Researcher: The target is a DUF3592 domain-containing protein from Sphingobacteriaceae. Its site is a largely hydrophobic helical stretch, together with nearby helix, strand and loop residues. The binder is a 65-residue minibinder with three helices.

Target sequence: MSKKRKRGGDPIFGNWKIHLGTILILFLVGRFIYGASEKTIENYRLANNGKLSNGIVTSRMKVGGKGTISIEYSFQVNHVKYIGQTTNEGYEIGDSLYVIYLPKKPMINRSYTFIKKNYTTHIAP

Starting binder: EEFDQEELLYKFFSKLFKTISYYRSGGGGEALLDFFAIFFDDNYYNKLEDALSNFFFRLFFRERQ

This is the structural model for those sequences.
Amino acid sequence: MSKKRKRGGDPIFGNWKIHLGTILILFLVGRFIYGASEKTIENYRLANNGKLSNGIVTSRMKVGGKGTISIEYSFQVNHVKYIGQTTNEGYEIGDSLYVIYLPKKPMINRSYTFIKKNYTTHIAP
Amino acid sequence: EEFDQEELLYKFFSKLFKTISYYRSGGGGEALLDFFAIFFDDNYYNKLEDALSNFFFRLFFRERQ
């Protein structure tokens, strides 16, 4: 307990590795921020230009440390099956829900209730 | 709900700052690996991304006309 580990105090090569590790962390966080920004734009486009389809809940699972319930659903566009996810909605497996998707990229989709609640402030269909 | 998402973001950024501080103080690479694991837990990472996305929308788009 009384032993103290000396930290790298030499600013020559030790600090280089410290700076590189720090930059790597920041790069990963930057990618995270970029991805979230991209998702925000997707959700905005869904609210303004999305189309509705009927989806069916296919899976329900607990995720994360807070006991959040994740709902997986499927729907079809032009005979192609797509999958999406939503959370904190009271659906059971086999339930139907409205899914809003981008016509050009139906892999980009969300629950209609989620978009209506969170991304439409007086954006009426 | 949205409160859970804000708590999730605060936990993430708190862990980020603690990890950077520990690593820059000469700590071992174990802290980096623990932080990197967040990016490989798809369910947790997706929840973080949704939380930040909702925050960005509230900040930049919800009050626009």

Modeller: Every structure and outcome here is a computed prediction, with no experimental confirmation. Each mutant carries substitutions in the binder and is compared with the best design so far.

Researcher: Binder E49, in helix 3, lies against target G35, A36 and K39, forming a salt bridge with that lysine. Is E49→K an upgrade?

Modeller: No, it's a predicted downgrade. The mutant has no reliable placement on the target, plausibly because a positive charge now faces target K39.

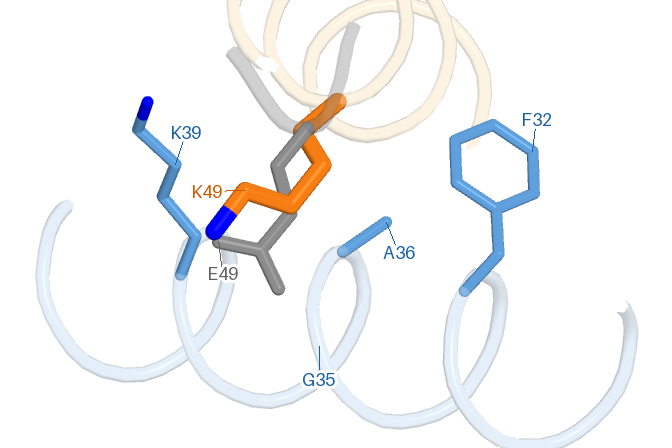
E49→K beside target F32, G35, A36 and K39, with the old side chain gray, the new one orange and target residues blue. The close-ups each come from a single predicted structure, whose polar contacts are dashed; some don't hold up in repeat predictions, and the text doesn't count them.

Researcher: Binder R62 sits in a loop without lasting target contact. Does R62→Q improve binding?

Modeller: No, it's predicted to be roughly neutral. Glutamine doesn't engage the target either, so arginine stays.

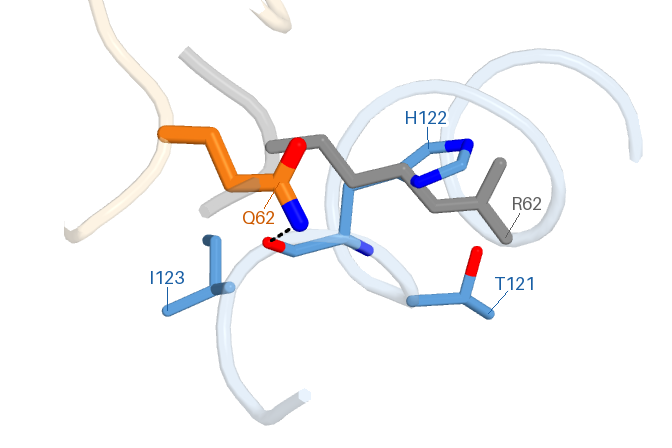
R62→Q with target T121, H122 and I123.

Researcher: Would E49→M, replacing the glutamate paired with target K39, strengthen the grip?

Modeller: No, the modelled grip weakens, and no dependable pose emerges. Methionine offers length but no polar tip for the lysine, which suggests that packing alone is insufficient here.

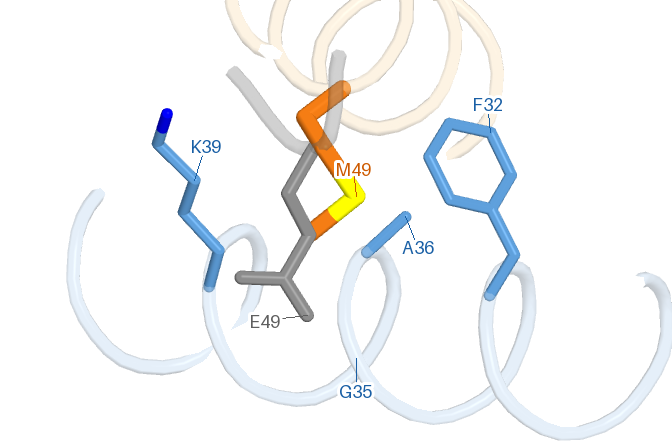
E49→M with target F32, G35, A36 and K39.

Researcher: Binder S53, in helix 3, touches target K39 and hydrogen-bonds to target T40 and Y119. Suppose I claim that S53→A binds better. Do you agree?

Modeller: I agree, it's predicted to bind far better, and it becomes the best design so far. Alanine nestles against target A36, K39 and T40, while its backbone hydrogen-bonds to target T40 and Y119. A methyl group probably fits this tight spot better than a hydroxyl-bearing side chain, and neighbouring binder N54 also gains contact with target Y119.

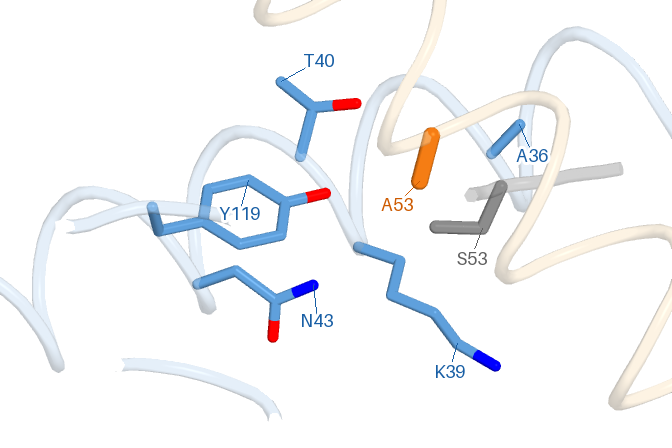
S53→A with target A36, K39, T40 and Y119.

Researcher: Binder R24, in helix 1, touches target I18 and hydrogen-bonds to target T22. Binder L33, in helix 2, has no regular partner, and A53 sits as just described. Is R24→Y + L33→F + A53→S the better binder?

Modeller: No, it's expected to be poorer. Tyrosine keeps the arginine's partners, phenylalanine stays off the target, and serine regains its hydrogen bonds. Undoing the helpful alanine is a likely cause, though the other substitutions may contribute.

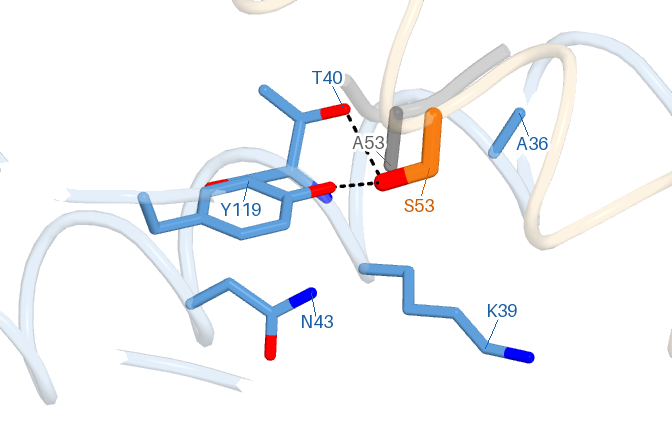
A53→S with target A36, K39, T40 and Y119.

Researcher: Binder E49 now rests on target F32 as well as G35, A36 and K39. Is E49→D an upgrade?

Modeller: No, it's a large predicted downgrade, with no trustworthy pose. Aspartate keeps the charge but is one carbon shorter, so reach appears to matter.

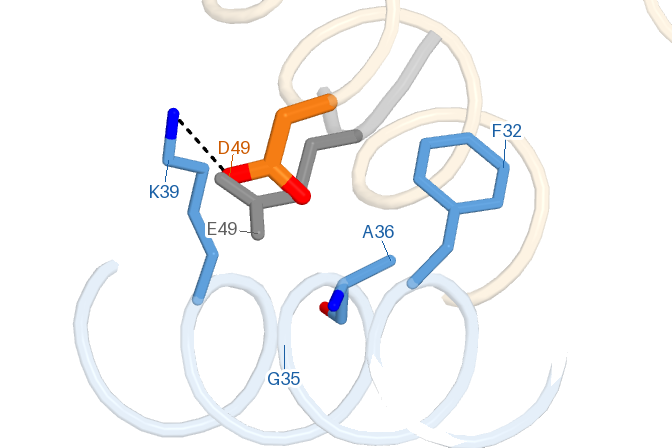
E49→D with target F32, G35, A36 and K39.

Researcher: Binder F56, in helix 3, covers target I33, A36, S37 and T40. Does F56→G improve binding?

Modeller: No, predicted binding is far worse, and the binder's placement becomes uncertain. Glycine removes the ring that covers this patch and may also loosen the helix.

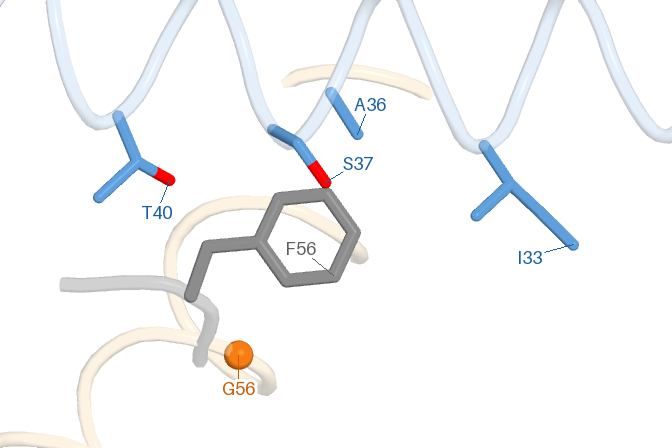
F56→G with target I33, A36, S37 and T40.

Researcher: Binder Q5, in helix 1, only grazes target F114. Would Q5→D strengthen the grip?

Modeller: Yes, the computed grip strengthens, and D5 is carried forward. Aspartate merely brushes target N118, while binder N43 gains contact with target T68. These small shifts don't clearly explain the gain.

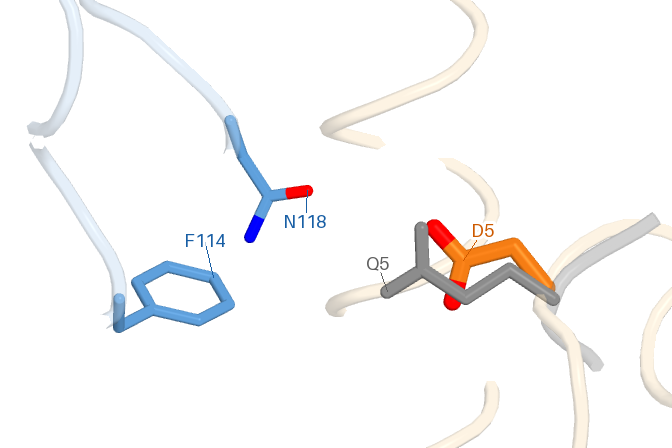
Q5→D with target F114 and N118.

Researcher: Binder L16, in helix 1, leans on target V29. The claim is that L16→Q binds better. Agree or disagree?

Modeller: Disagree; it's predicted to bind worse. Glutamine makes no lasting target contact, probably because its polar amide is a poor match for valine's hydrocarbon surface.

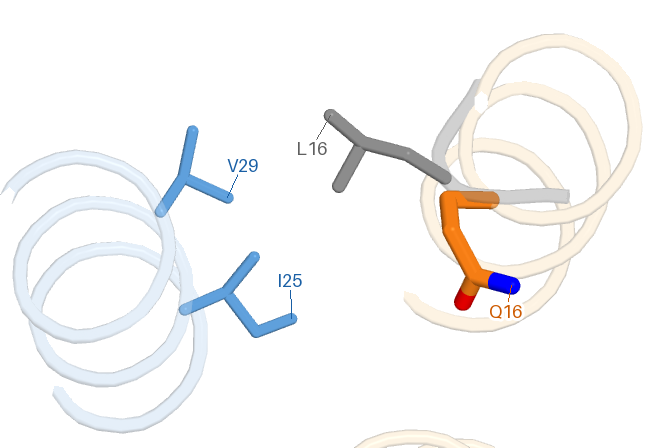
L16→Q with target I25 and V29.

Researcher: Binder A53 lies close against target A36 and K39. Is the A53→F mutant a better binder?

Modeller: No, it's modelled as far poorer, with no convincing bound arrangement. The ring likely cannot fit where the helices approach so closely.

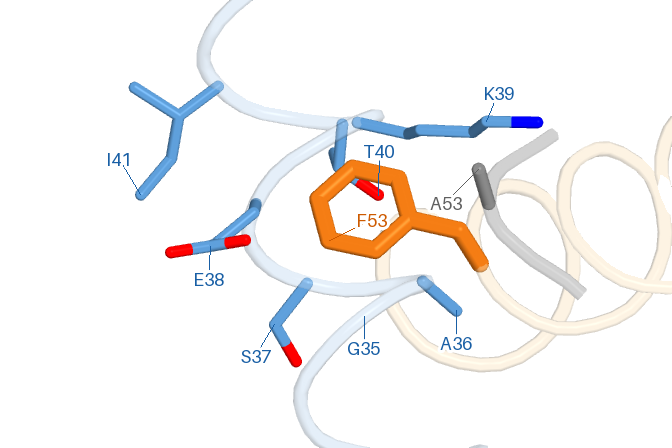
A53→F laid onto the earlier design's pose, with target A36, K39 and T40.

Researcher: Binder N43, in helix 3, touches target T68 and S70, and hydrogen-bonds to target T68 and the backbone of target I69. Is N43→D an upgrade?

Modeller: No, the prediction is a downgrade. Aspartate loses those bonds and rests on target V63 instead. Its side chain cannot donate a hydrogen bond as asparagine's can, which may be what this strand needs.

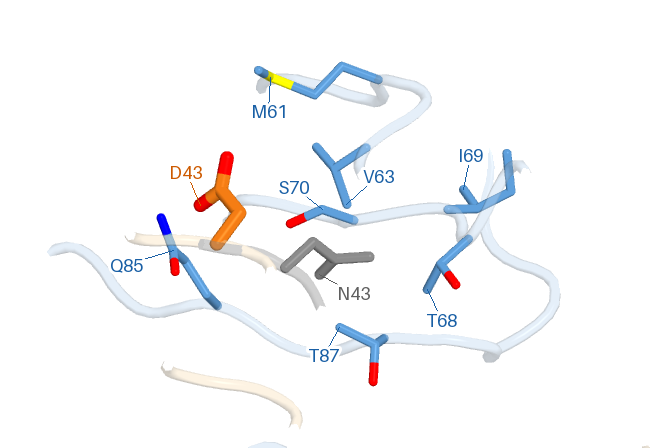
N43→D with target V63, T68, I69 and S70.

Researcher: Binder F35, in helix 2, skims target I25 and V29. In helix 3, E49 pairs with target K39, and binder L52 contacts target F32, I33 and A36. Does F35→L + E49→Q + L52→Q improve binding?

Modeller: Yes, predicted binding improves, and all three are kept. Binder L35 settles against target I25, and binder Q52 retains the leucine's partners. Binder Q49 hydrogen-bonds to target K39 and the backbone of target F32, suggesting that a polar group with glutamate's reach can serve without the charge. No single substitution can be given the credit.

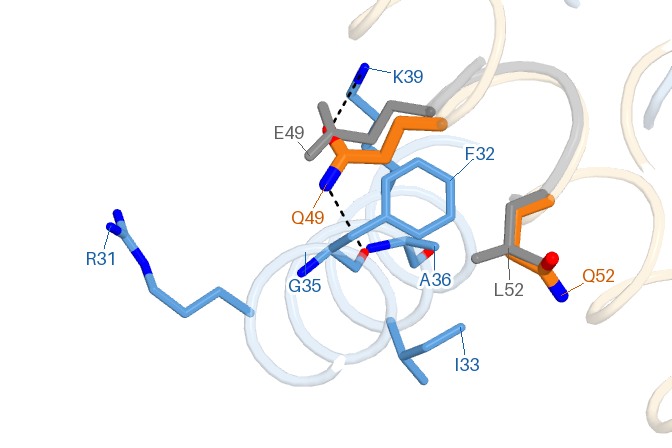
E49→Q + L52→Q with target F32, I33, G35, A36 and K39.

Researcher: Binder K47, in helix 3, hardly reaches target T87. Would K47→Y strengthen the grip?

Modeller: No, modelled binding stays roughly where it is, so lysine remains. Tyrosine lies against target T68 and T87, but that extra contact apparently adds little.

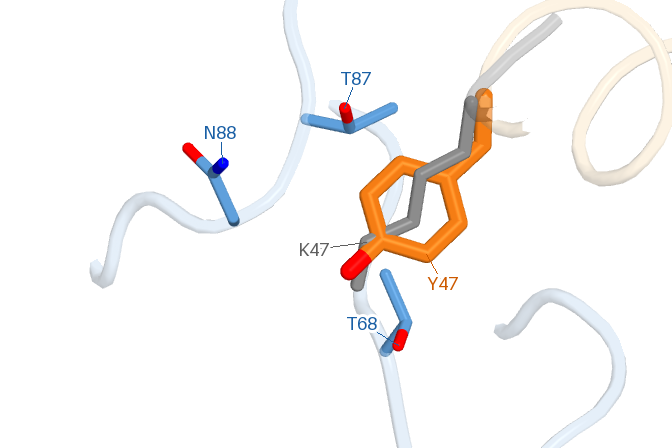
K47→Y with target T68, T87 and N88.

Researcher: Binder R24 still touches target I18 and hydrogen-bonds to target T22. Would you agree that R24→L binds better?

Modeller: I disagree; it's expected to bind worse. Leucine only brushes those residues, probably because it is shorter and its side chain cannot hydrogen-bond.

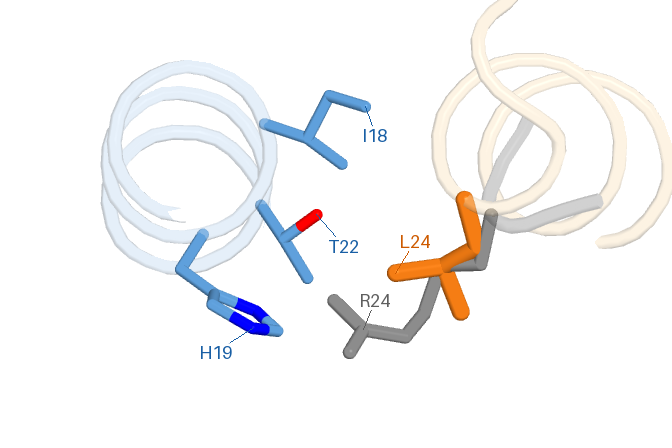
R24→L with target I18, H19 and T22.

Researcher: Binder G26 is a loop residue with no consistent target partner. Does G26→E make a better binder?

Modeller: No, the two are predicted to be on par, and glycine stays. Glutamate likewise finds nothing to hold.

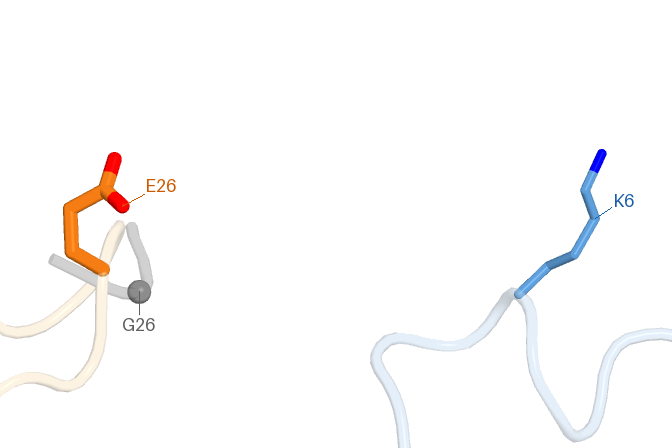
G26→E with target K6.

Researcher: Binder I20, in helix 1, and L35 both contact target I25, while binder R24 holds target I18 and T22. Is I20→L + R24→L + L35→F an upgrade?

Modeller: No, it's a computed downgrade. Binder L20 keeps its contact with target I25, but binder L24 and F35 only graze their partners. R24→L is unfavorable alone, so it plausibly explains at least part of the loss.

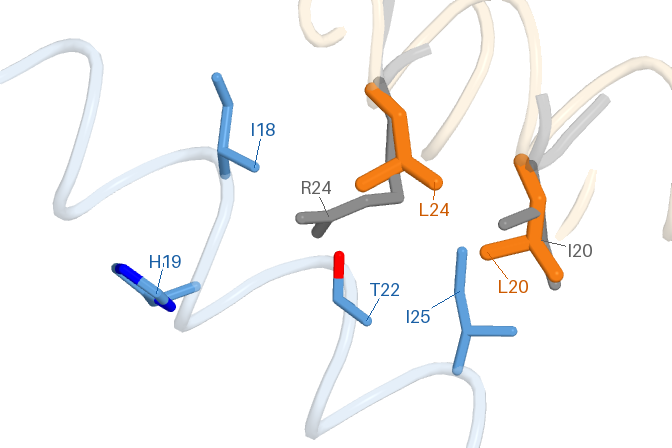
I20→L + R24→L with target I18, H19, T22 and I25.

Researcher: Binder K11, in helix 1, has no persistent target contact. Does K11→E improve binding?

Modeller: No, it makes predicted binding worse. Glutamate forms a salt bridge with target K66, and binder E1 gains one with target K117, so the contacts don't explain the loss.

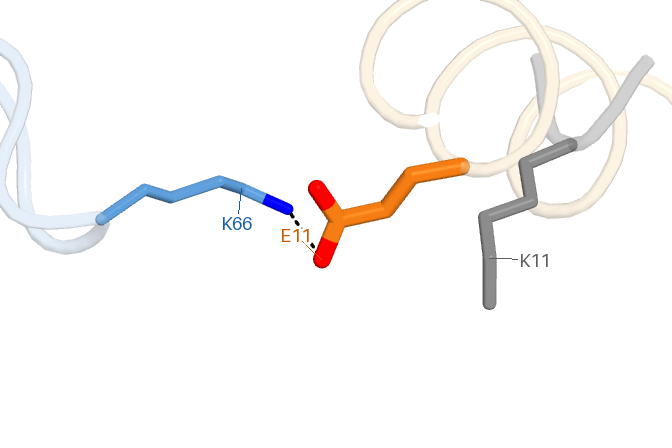
K11→E with target K66.

Researcher: Would F56→A, replacing the ring over target I33, A36, S37 and T40, strengthen the grip?

Modeller: No, the expected grip is far weaker, with no reliable pose. Alanine favors helices yet fares like glycine, which points to lost side-chain packing as the main problem in both mutants.

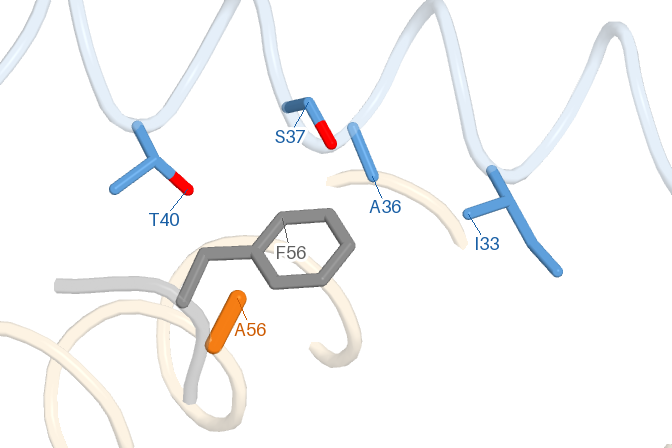
F56→A with target I33, A36, S37 and T40.

Researcher: Binder F39, in helix 2, rests on target L28 and V29. Binder Y45, in helix 3, meets target F32, and binder R62 has no stable partner. I propose that F39→Y + Y45→F + R62→Q binds better. Agree or disagree?

Modeller: Disagree; it's predicted to bind far worse. Binder Y39 hydrogen-bonds to the backbone of target L28 and trades target V29 for F32. Binder F45 still meets target F32, binder Q62 grazes target T121, and binder N43 loses target S70. R62→Q alone is about neutral in the starting design, so the aromatic substitutions are likelier causes, though their effects can't be separated.

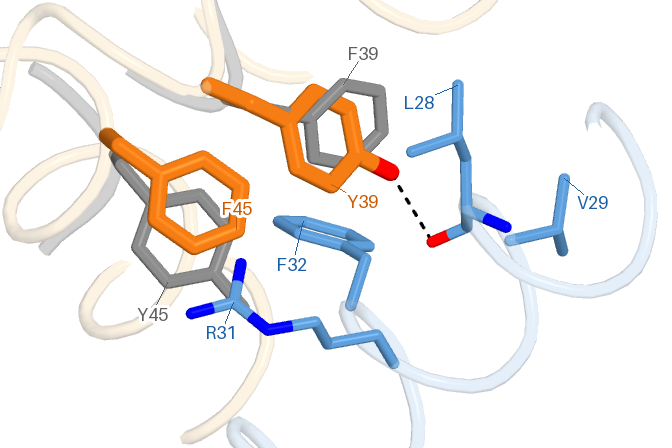
F39→Y + Y45→F with target L28, V29, R31 and F32.

Researcher: Which design is best overall?

Modeller: The one carrying Q5→D + F35→L + E49→Q + L52→Q + S53→A. It is predicted to bind far better than the start, with a confidently modelled interface.

Final binder: EEFDDEELLYKFFSKLFKTISYYRSGGGGEALLDLFAIFFDDNYYNKLQDAQANFFFRLFFRERQ

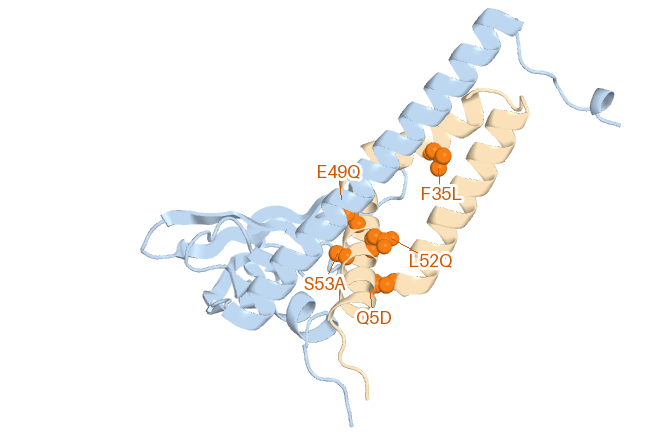
The whole final complex, with the target pale blue, the binder pale orange and side chains that differ from the start as orange spheres.

Researcher: What does this target want from a binder?

Modeller: The predictions favor a binder helix 3 fitted closely along the target from F32 to T40. That means a small alanine at binder position 53, a large hydrophobic side chain such as phenylalanine at 56, and glutamine or glutamate at 49, long and polar enough to engage target K39. Around that core, they favor binder L16 against target V29, binder R24 hydrogen-bonding to target T22, and the neutral amide of binder N43 beside the target strand. The best design also covers target I25, L28 and F32 with binder L35, F39 and Y45, although these change only in combinations, and it keeps binder D5, whose benefit is unexplained.

The predictions argue against bulk at binder position 53, a tiny residue at 56, and a shortened, positive or nonpolar side chain at 49. They also disfavor glutamine at 16, leucine at 24, aspartate at 43, and F39→Y together with Y45→F. Extra contacts at the edge are no sure gain, since tyrosine at 47 leaves predicted binding about level and glutamate at 11 lowers it despite a new salt bridge.